# Fitting a minibinder to a Streptomyces NTF2-like protein

A tryptophan sits in a helix at this binding site, in the company of several strands and proline-bearing loops. The target is a nuclear transport factor 2 family protein from Streptomyces, and the binder is a helical, 70-residue miniprotein. Every structure and binding effect here comes from computation, not experiment.

Target sequence: MTPRPASVTDNLALTRLLTEIAWRIDHGDASGVWELFTEDGEMCLDGKVLRGREAIRLWGAERPAMRSLHVHTNQRFTLTGDNTAEGACVLTVYLDMPGSADGAVPFAVGEETGHYVRTGDGWRFASRTTRVLFGGPKDSTEQRS

Starting binder: GEEEKRREIRRLVSELEELLEKRDGTKEMNTRIANLYLIIFRMYKELGEPDEEIARRLAPIDEEIKDMFL

Structure prediction before any mutation:
């Protein structure tokens, strides 16, 4: 099949998948994030690869207790087959930093890309890949040269 | 003064490196690691340390923990 932009319906469903993963991470259900992936799904978090549902489940269960907000914006989705899609968006992460009272300043801003599979239970991540572009514990100024 | 703060930062970095060595994968330990990291990051910012230099000093630690924040 020739790749084409997602229909309005598929765009909304894929957007809902993005909002669901962010919600689970930020509201105490990171240990349930694995349910949003296919059996062999992968997360690649700024180069660190988590392969398969069990690795993703452990990542979620072991995630530090911290107050965060993950915001996905400017998402674009392309159907690559009848039941497959790929996409990209901006990921903005806010963290509650010790001693910070200066208002909401992003901790990190990056790009998230993904491959998605439509299943009988809706769309799932086949992959979720994030790459930090600005901010975070390491300032990636070398990458912006 | 500033020299005293830099000594304290180095002590905290050493403590963080010890926590990473003893890492058992539990949420409790990962919470301690994340909190200590963010304290160190803030202390560097309070000193006016350039972001590029903070990244250089923390690069090995950043590789170990960056997934925690994403």
């Amino acid at each position: 099949m020739t790749p084409r932009p997602a229909s309005v319906t598929d765009n909304l469903a894929l957007t809902r998948l993005l909002t669901e993963i962010a919600w689970r991470i930020d509201h105490g259900d990171a240990s349930g994030v694995w349910e949003l992936f296919t059996e062999d799904g992968e997360m690649c978090l700024d180069g660190k690869v988590l392969r398969g549902r069990e690795a993703i489940r452990l990542w979620g269960a072991e995630r530090p207790a911290m107050r965060s907000l993950h915001v996905h914006t400017n998402q674009r989705f392309t159907l690559t087959g009848d039941n497959t899609a790929e996409g990209a968006c901006v990921l903005t992460v806010y963290l509650d930093m010790p001693g910070s009272a200066d208002g909401a300043v992003p901790f990190a801003v990056g790009e998230e890309t993904g491959h998605y599979v439509r299943t009988g239970d809706g769309w799932r991540f086949a992959s979720r890949t994030t790459r930090v572009l600005f901010g975070g514990p390491k300032d990636s100024t070398e990458q912006r040269s | 003064g500033e020299e005293e703060k830099r000594r304290e930062i180095r002590r905290l970095v050493s403590e963080l490196e010890e926590l990473l060595e003893k890492r058992d994968g539990t949420k409790e330990m990962n919470t301690r690691i994340a909190n200590l990291y963010l304290i160190i990051f803030r202390m560097y910012k309070e000193l006016g340390e350039p972001d590029e230099e903070i990244a250089r000093r923390l690069a090995p630690i950043d590789e170990e923990i960056k997934d925690m924040f994403l």

Each mutant carries two binder mutations and faces the incumbent, the best design so far. The residues they touch belong to the target.

## The binder's helices and the target's loops

Problem: Binder Tyr37 rests on target Pro137, and Ile39 on Pro98. Would p.Tyr37Ile with p.Ile39Val be predicted to mature affinity?

Solution: No, predicted affinity erodes. Neither replacement keeps a lasting contact, probably because the smaller side chains fall short of the prolines.

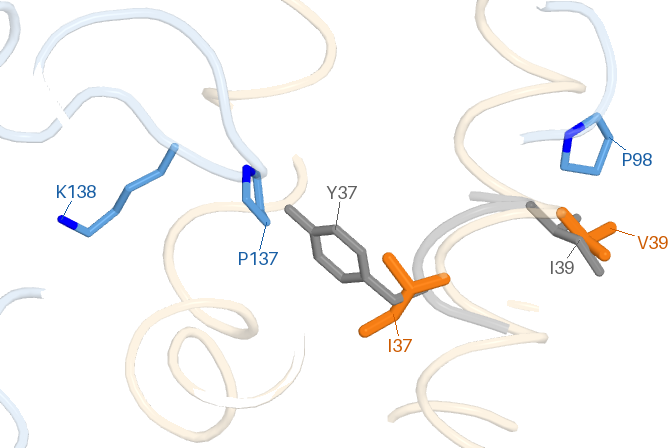
Mutations p.Tyr37Ile and p.Ile39Val near target Pro98 and Pro137, with old side chains gray, new ones orange and target residues blue. Throughout, dashed lines are the polar contacts of just the one model drawn; the text goes by what most predictions agree on, which may be fewer bonds.

Problem: Binder Ala34 touches target Pro64, and Ala55 touches Lys138. How do p.Ala34Val and p.Ala55Arg alter the modelled interaction?

Solution: It is enhanced, and this mutant becomes the incumbent. The binder repositions, with Val34 still on Pro64. Arg55 lies against target Phe107 and Gly136 and hydrogen-bonds to Phe107's backbone. Arginine's reach plausibly helps, though valine may share the credit.

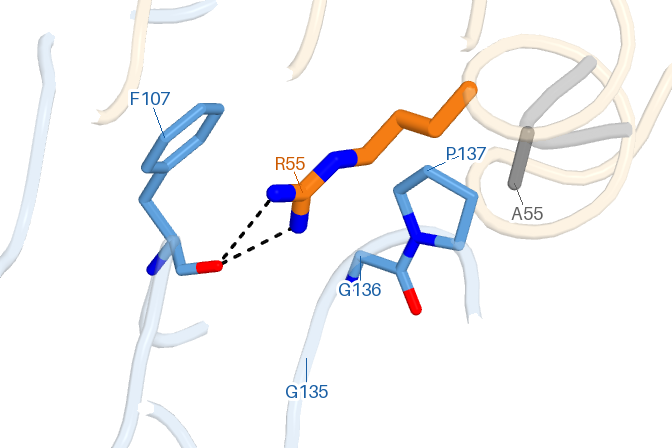
Mutation p.Ala55Arg beside target Phe107 and Gly136, with the old binder overlaid on the new pose.

Problem: Binder Thr26 grazes target Glu62, while Lys66 forms a salt bridge with Asp46 and touches Phe107 and Val132. What are p.Thr26Tyr and p.Lys66Val likely to do to binding?

Solution: Likely diminish it. Tyr26 leans on Glu62, and Val66 keeps lysine's neighbors without the salt bridge. That loss may matter, but the tyrosine could equally be responsible.

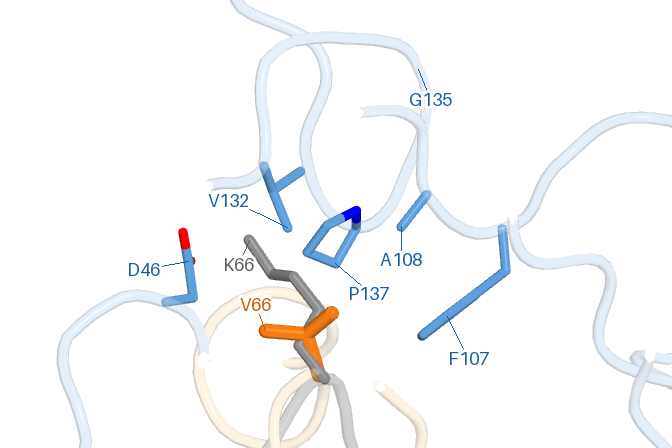
Mutation p.Lys66Val near target Asp46, Phe107 and Val132.

Problem: Binder Ile65 touches target Phe107, and Phe69 nestles among Arg63, Pro64, Met66 and Leu95. Is p.Ile65Glu with p.Phe69Leu predicted to improve on the incumbent?

Solution: No, it is a large step backward. The binder shifts, Glu65 only brushes target Lys48, and Leu69 meets Leu95, Phe107 and Pro137. Leucine may underfill the ring's space, while glutamate gives up a hydrophobic contact.

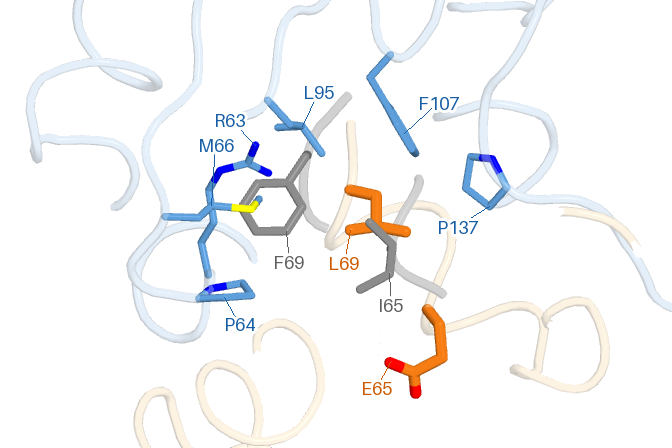
Mutations p.Phe69Leu and p.Ile65Glu near target Met66, Leu95 and Phe107.

Problem: Binder Arg55 holds target Phe107's backbone, and Lys66 pairs with Asp46. Are p.Arg55Ala and p.Lys66Ser a good idea or a bad one for predicted binding?

Solution: A bad idea; predicted binding drops. Ala55 hardly reaches the target, Ser66 sits by Asp46, Pro137 and Lys138, and the binder moves. Losing both the backbone bond and the salt bridge is a plausible cause.

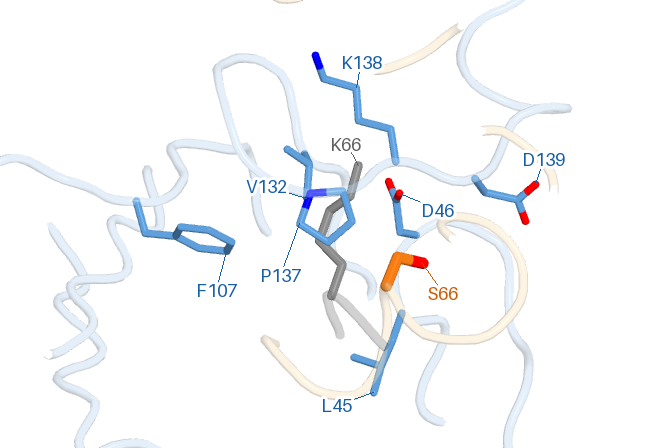
Mutation p.Lys66Ser near target Asp46, Pro137 and Lys138.

Problem: Binder Lys27 touches target Glu62 and Arg63, and Arg55 lies along Phe107 and Gly136. Would p.Lys27Arg with p.Arg55Glu count as affinity-maturing in the model?

Solution: No, predicted affinity stays about flat. In a shifted pose, Glu55 merely skims target Ser140, while Arg27 touches Glu62 and Ala65 and hydrogen-bonds to Arg63's backbone. A gain at one position may offset a loss at the other.

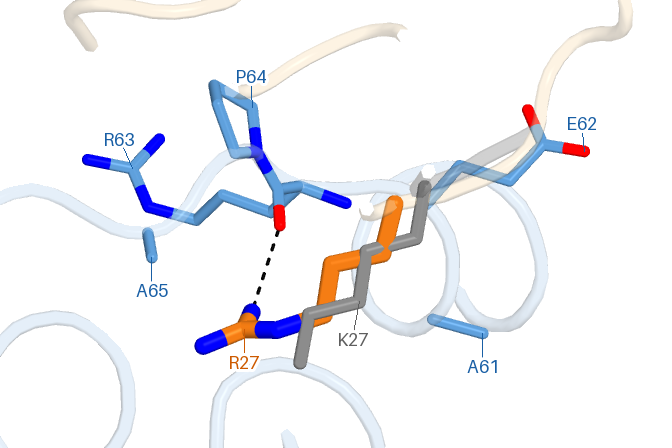
Mutation p.Lys27Arg beside target Glu62, Arg63 and Ala65.

Problem: Binder Gly25 hardly meets target Glu62, while Phe69 lies against Pro64, Met66 and Leu95. How do p.Gly25Asn and p.Phe69Asp change the computed interaction?

Solution: It is greatly diminished. Asn25 reaches Glu62, and Asp69 forms a salt bridge with target Arg63, but the ring's contacts vanish. An ion pair seems poor compensation for putting charge into a largely hydrophobic pocket.

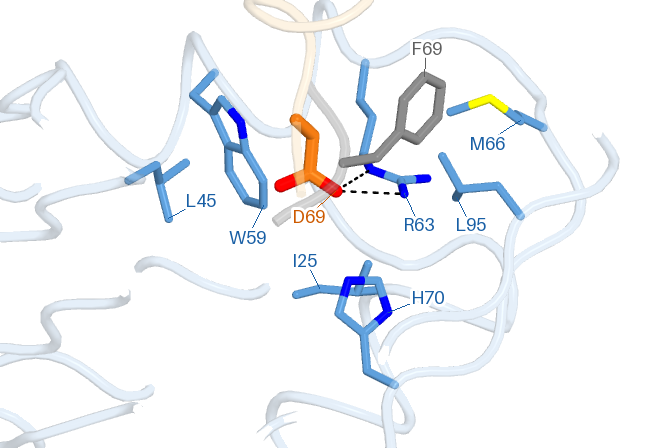
Mutation p.Phe69Asp near target Arg63, Met66 and Leu95.

## Around target Pro98, Pro64 and Phe107

Problem: Binder Lys45 leans on target Pro98, and Ile65 on Phe107. What is the likely effect of p.Lys45Gln and p.Ile65Val on binding?

Solution: They likely weaken it. Gln45 adds a hydrogen bond to Pro98's backbone, but Val65 loses touch with the target, and binder Phe69 slips off Arg63 and Pro64. Looser packing may outweigh the new bond.

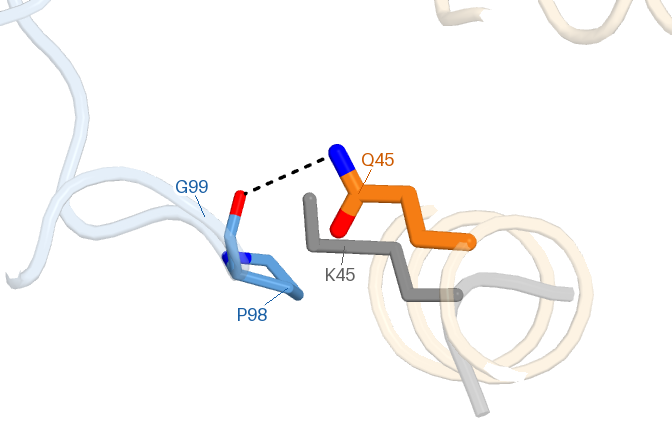
Mutation p.Lys45Gln beside target Pro98 and Gly99.

Problem: Binder Thr26 skims target Glu62, and Met68 rests on Pro64. Is p.Thr26Ser with p.Met68Trp predicted to beat the incumbent?

Solution: No, they are roughly equal, so the incumbent stays. Ser26 remains peripheral, while Trp68 keeps Pro64 and hydrogen-bonds through its backbone to target Arg63. The larger ring appears to be tolerated.

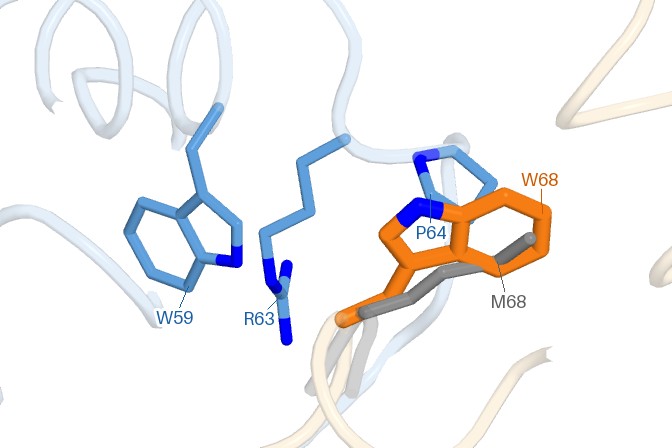
Mutation p.Met68Trp near target Trp59, Arg63 and Pro64.

Problem: Binder Arg55 engages target Phe107 and Gly136, while Glu64 has no stable partner. Good idea or bad for modelled binding: p.Arg55Ala with p.Glu64Gln?

Solution: Bad idea; modelled binding falls. Gln64 finds no partner either, Ala55 returns to target Lys138, and the binder shifts, loosening helix 2's hold on Met66, Met97 and Pro98. This suggests arginine helps set the binder's position.

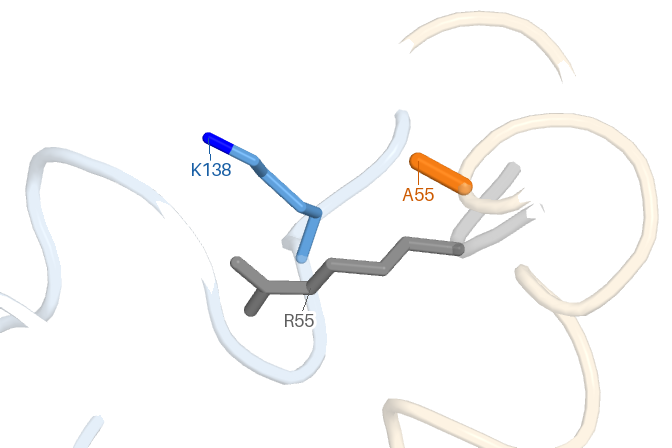
Mutation p.Arg55Ala near target Lys138, with the old binder overlaid on the new pose.

Problem: Binder Lys66 pairs with target Asp46 and touches Phe107 and Val132, while Met68 sits on Pro64. Would p.Lys66Ile with p.Met68Trp be expected to mature affinity?

Solution: Yes, predicted affinity matures, and this mutant becomes the incumbent. Ile66 rests on Phe107, giving up the salt bridge, and Trp68 again engages Pro64 and Arg63. Tryptophan made no difference alongside Ser26, which hints at isoleucine or the combination. Isoleucine may suit Phe107 better than the smaller valine or serine, but the contacts do not settle this.

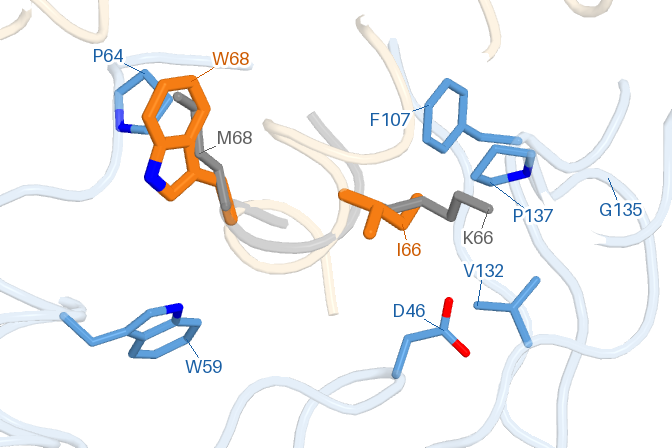
Mutations p.Lys66Ile and p.Met68Trp near target Trp59, Pro64 and Phe107.

Problem: Binder Arg42 touches target Pro98, and Arg55 now hydrogen-bonds to the backbones of Phe107 and Gly135. How do p.Arg42Trp and p.Arg55Gln alter the predicted interaction?

Solution: It is diminished. Trp42 adds contact with target Gly99, and Gln55 bonds to Gly136's backbone but leaves Phe107. Binder Phe41 and Lys45 also lose Pro98, so the new contacts may come at the expense of better ones.

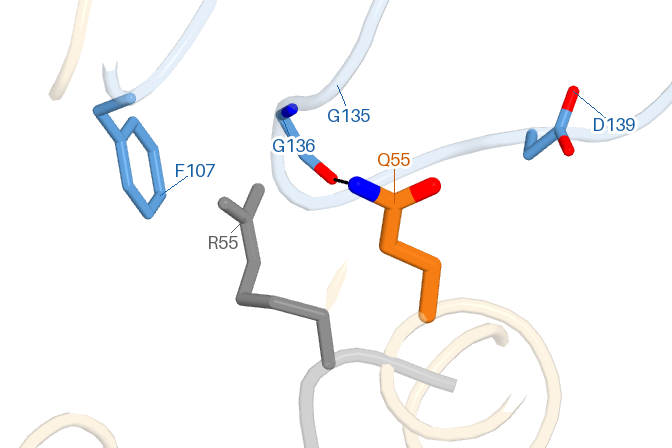
Mutation p.Arg55Gln near target Phe107, Gly135 and Gly136.

## The binder's tail and the target's strands

Problem: Binder Lys27 touches target Glu62 and Ala65. Leu70 tucks against Leu45 and Val132, its backbone bonding to His70 and Arg128. What are p.Lys27Val and p.Leu70Arg likely to do to binding?

Solution: Likely diminish it severely. No trustworthy bound structure emerges, so the new contacts are unknown. Arginine's charge would plausibly suit this hydrophobic spot poorly, though valine may contribute.

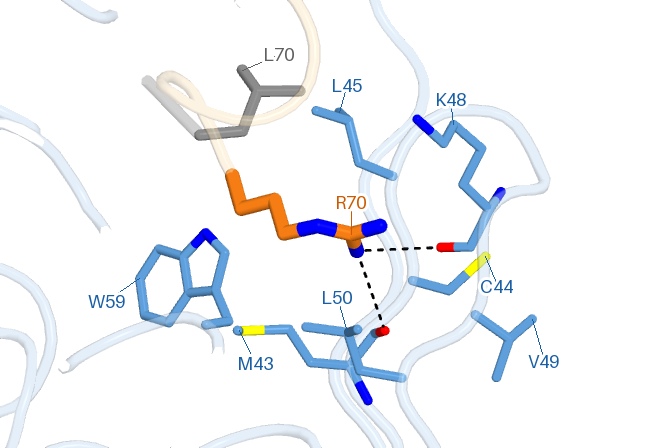
Mutation p.Leu70Arg near target Leu45, Lys48 and Trp59.

Problem: Binder Phe69 contacts target Pro64, Met66, Leu95 and Phe107, and Leu70 contacts Leu45 and Val132. Is p.Phe69Ser with p.Leu70Trp a predicted improvement?

Solution: No, it is a long step backward. Trp70 spreads onto further target residues, including Leu91, Val93 and Thr130, but Ser69 keeps only Phe107 from the ring's packing. The extra bulk apparently cannot make up for the emptied pocket, and may itself fit badly.

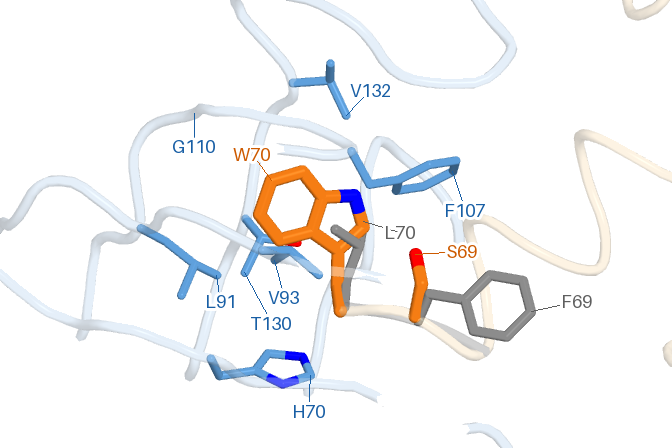
Mutations p.Leu70Trp and p.Phe69Ser near target Leu91, Val93, Phe107 and Val132.

Problem: Binder Leu38 lies on target Met66 and Met97, and Phe69 occupies the pocket by Leu95 and Phe107. For predicted binding, are p.Leu38Ile and p.Phe69His a good idea or a bad one?

Solution: A very bad idea; predicted binding plunges. Ile38 keeps both methionines and adds target Pro98. His69 hydrogen-bonds to Arg63 but loses Pro64 and Phe107, suggesting that a smaller, polar ring cannot stand in for phenylalanine.

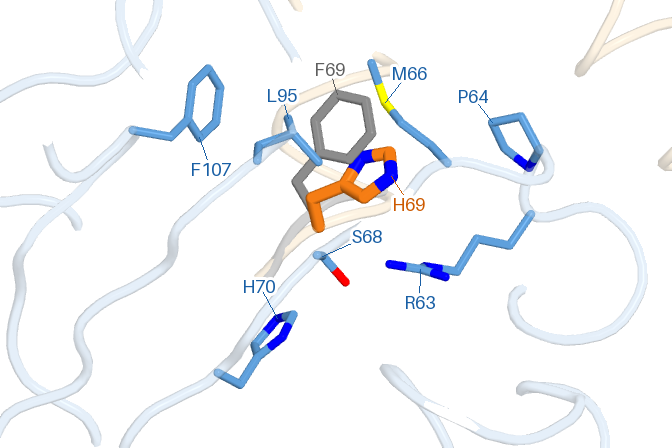
Mutation p.Phe69His near target Arg63, Met66, Leu95 and Phe107.

## Around target Lys48, Trp59 and Glu62

Problem: Binder Asp67 touches target Leu45 and forms a salt bridge with Lys48, while Trp68 rests on Pro64. Would p.Asp67Pro with p.Trp68Phe be predicted to mature affinity?

Solution: No, it erodes predicted affinity. Phe68 adds packing against target Trp59, Glu62 and Arg63, but Pro67 gives up Leu45 and the salt bridge. Proline may also strain the end of the helix.

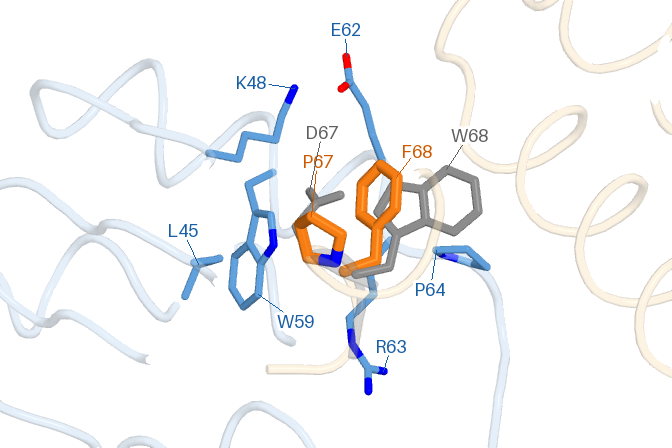
Mutations p.Trp68Phe and p.Asp67Pro near target Lys48, Trp59 and Pro64.

Problem: Binder Gly25 grazes target Glu62, and Lys27 lies against Glu62 and Ala65. How do p.Gly25Ser and p.Lys27Tyr affect the modelled interaction?

Solution: It is diminished. Ser25 stays peripheral, while Tyr27 moves onto target Arg63 and Pro64, and binder Thr31 loses Pro64. A flexible, positive side chain may be better company for Glu62, or the loop may need its glycine.

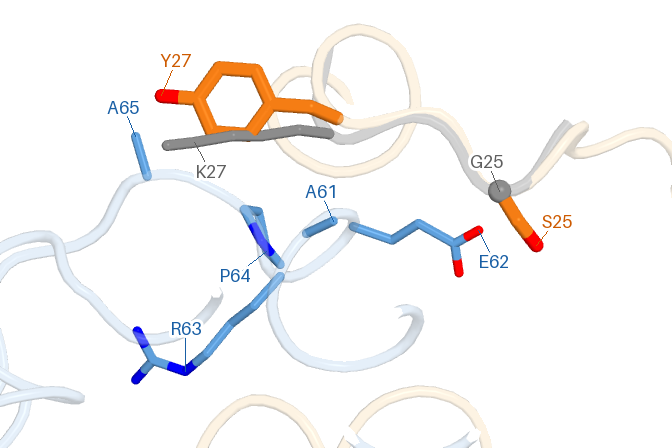
Mutations p.Lys27Tyr and p.Gly25Ser near target Glu62, Arg63 and Pro64.

Problem: Binder Asp62 touches target Pro137, and Asp67 engages Leu45, Lys48 and Trp59. What are p.Asp62Ser and p.Asp67Glu likely to do to binding?

Solution: Likely diminish it. Both replacements keep their partners, including the salt bridge, so the local contacts do not explain the decline. Farther away, binder Lys45 loses target Pro98, and Arg55 no longer lies against Phe107.

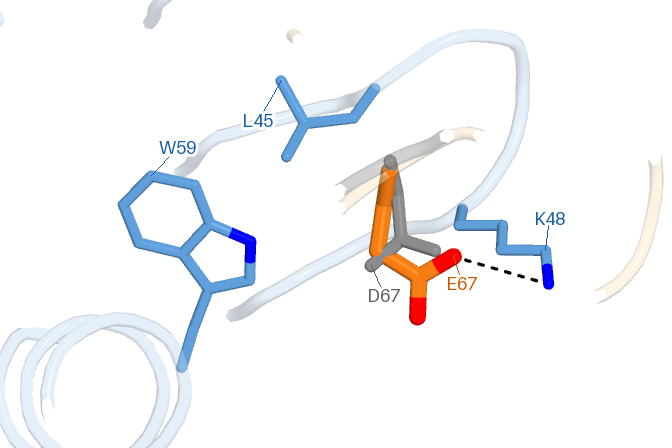
Mutation p.Asp67Glu beside target Leu45, Lys48 and Trp59.

## The whole interface

The best design carries p.Ala34Val, p.Ala55Arg, p.Lys66Ile and p.Met68Trp. It is predicted to bind far better than the starting binder, and its interface is modelled with confidence.

Final binder: GEEEKRREIRRLVSELEELLEKRDGTKEMNTRIVNLYLIIFRMYKELGEPDEEIRRRLAPIDEEIIDWFL

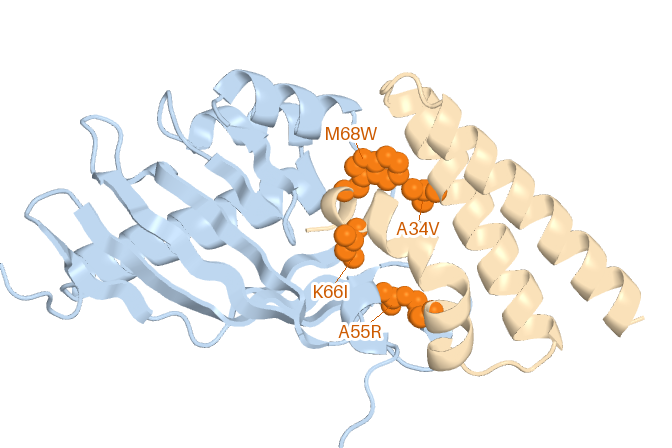
The final complex, with the target pale blue, the binder pale orange and the side chains that differ from the start as orange spheres.

## What this target wants

Because every mutation came with a partner, these preferences are inferences. Above all, the predictions favor a hydrophobic tail on the binder: Phe69 among target Pro64, Met66, Leu95 and Phe107, and Leu70 against Leu45 and Val132. Every mutant that replaces either is predicted to bind far worse, even when it gains a salt bridge, a hydrogen bond or broader contact.

Just before that tail, they favor Ile66 against target Phe107 together with Trp68 on Pro64, and the short, acidic Asp67 opposite Lys48. Binder Arg55 supplies a long hydrogen-bond donor to the target's backbone at Phe107 and Gly135, and only the mutant that also gains Arg27 holds level without it.

Along binder helix 2, the predictions favor lysine or perhaps arginine at position 27 near target Glu62, and nonpolar Val34, Leu38 and Phe41 across Pro64, Met66, Met97 and Pro98. They argue against charged or polar residues at binder positions 69 and 70, against shrinking Tyr37 and Ile39 together, and against trading snug hydrophobic packing for an extra polar contact.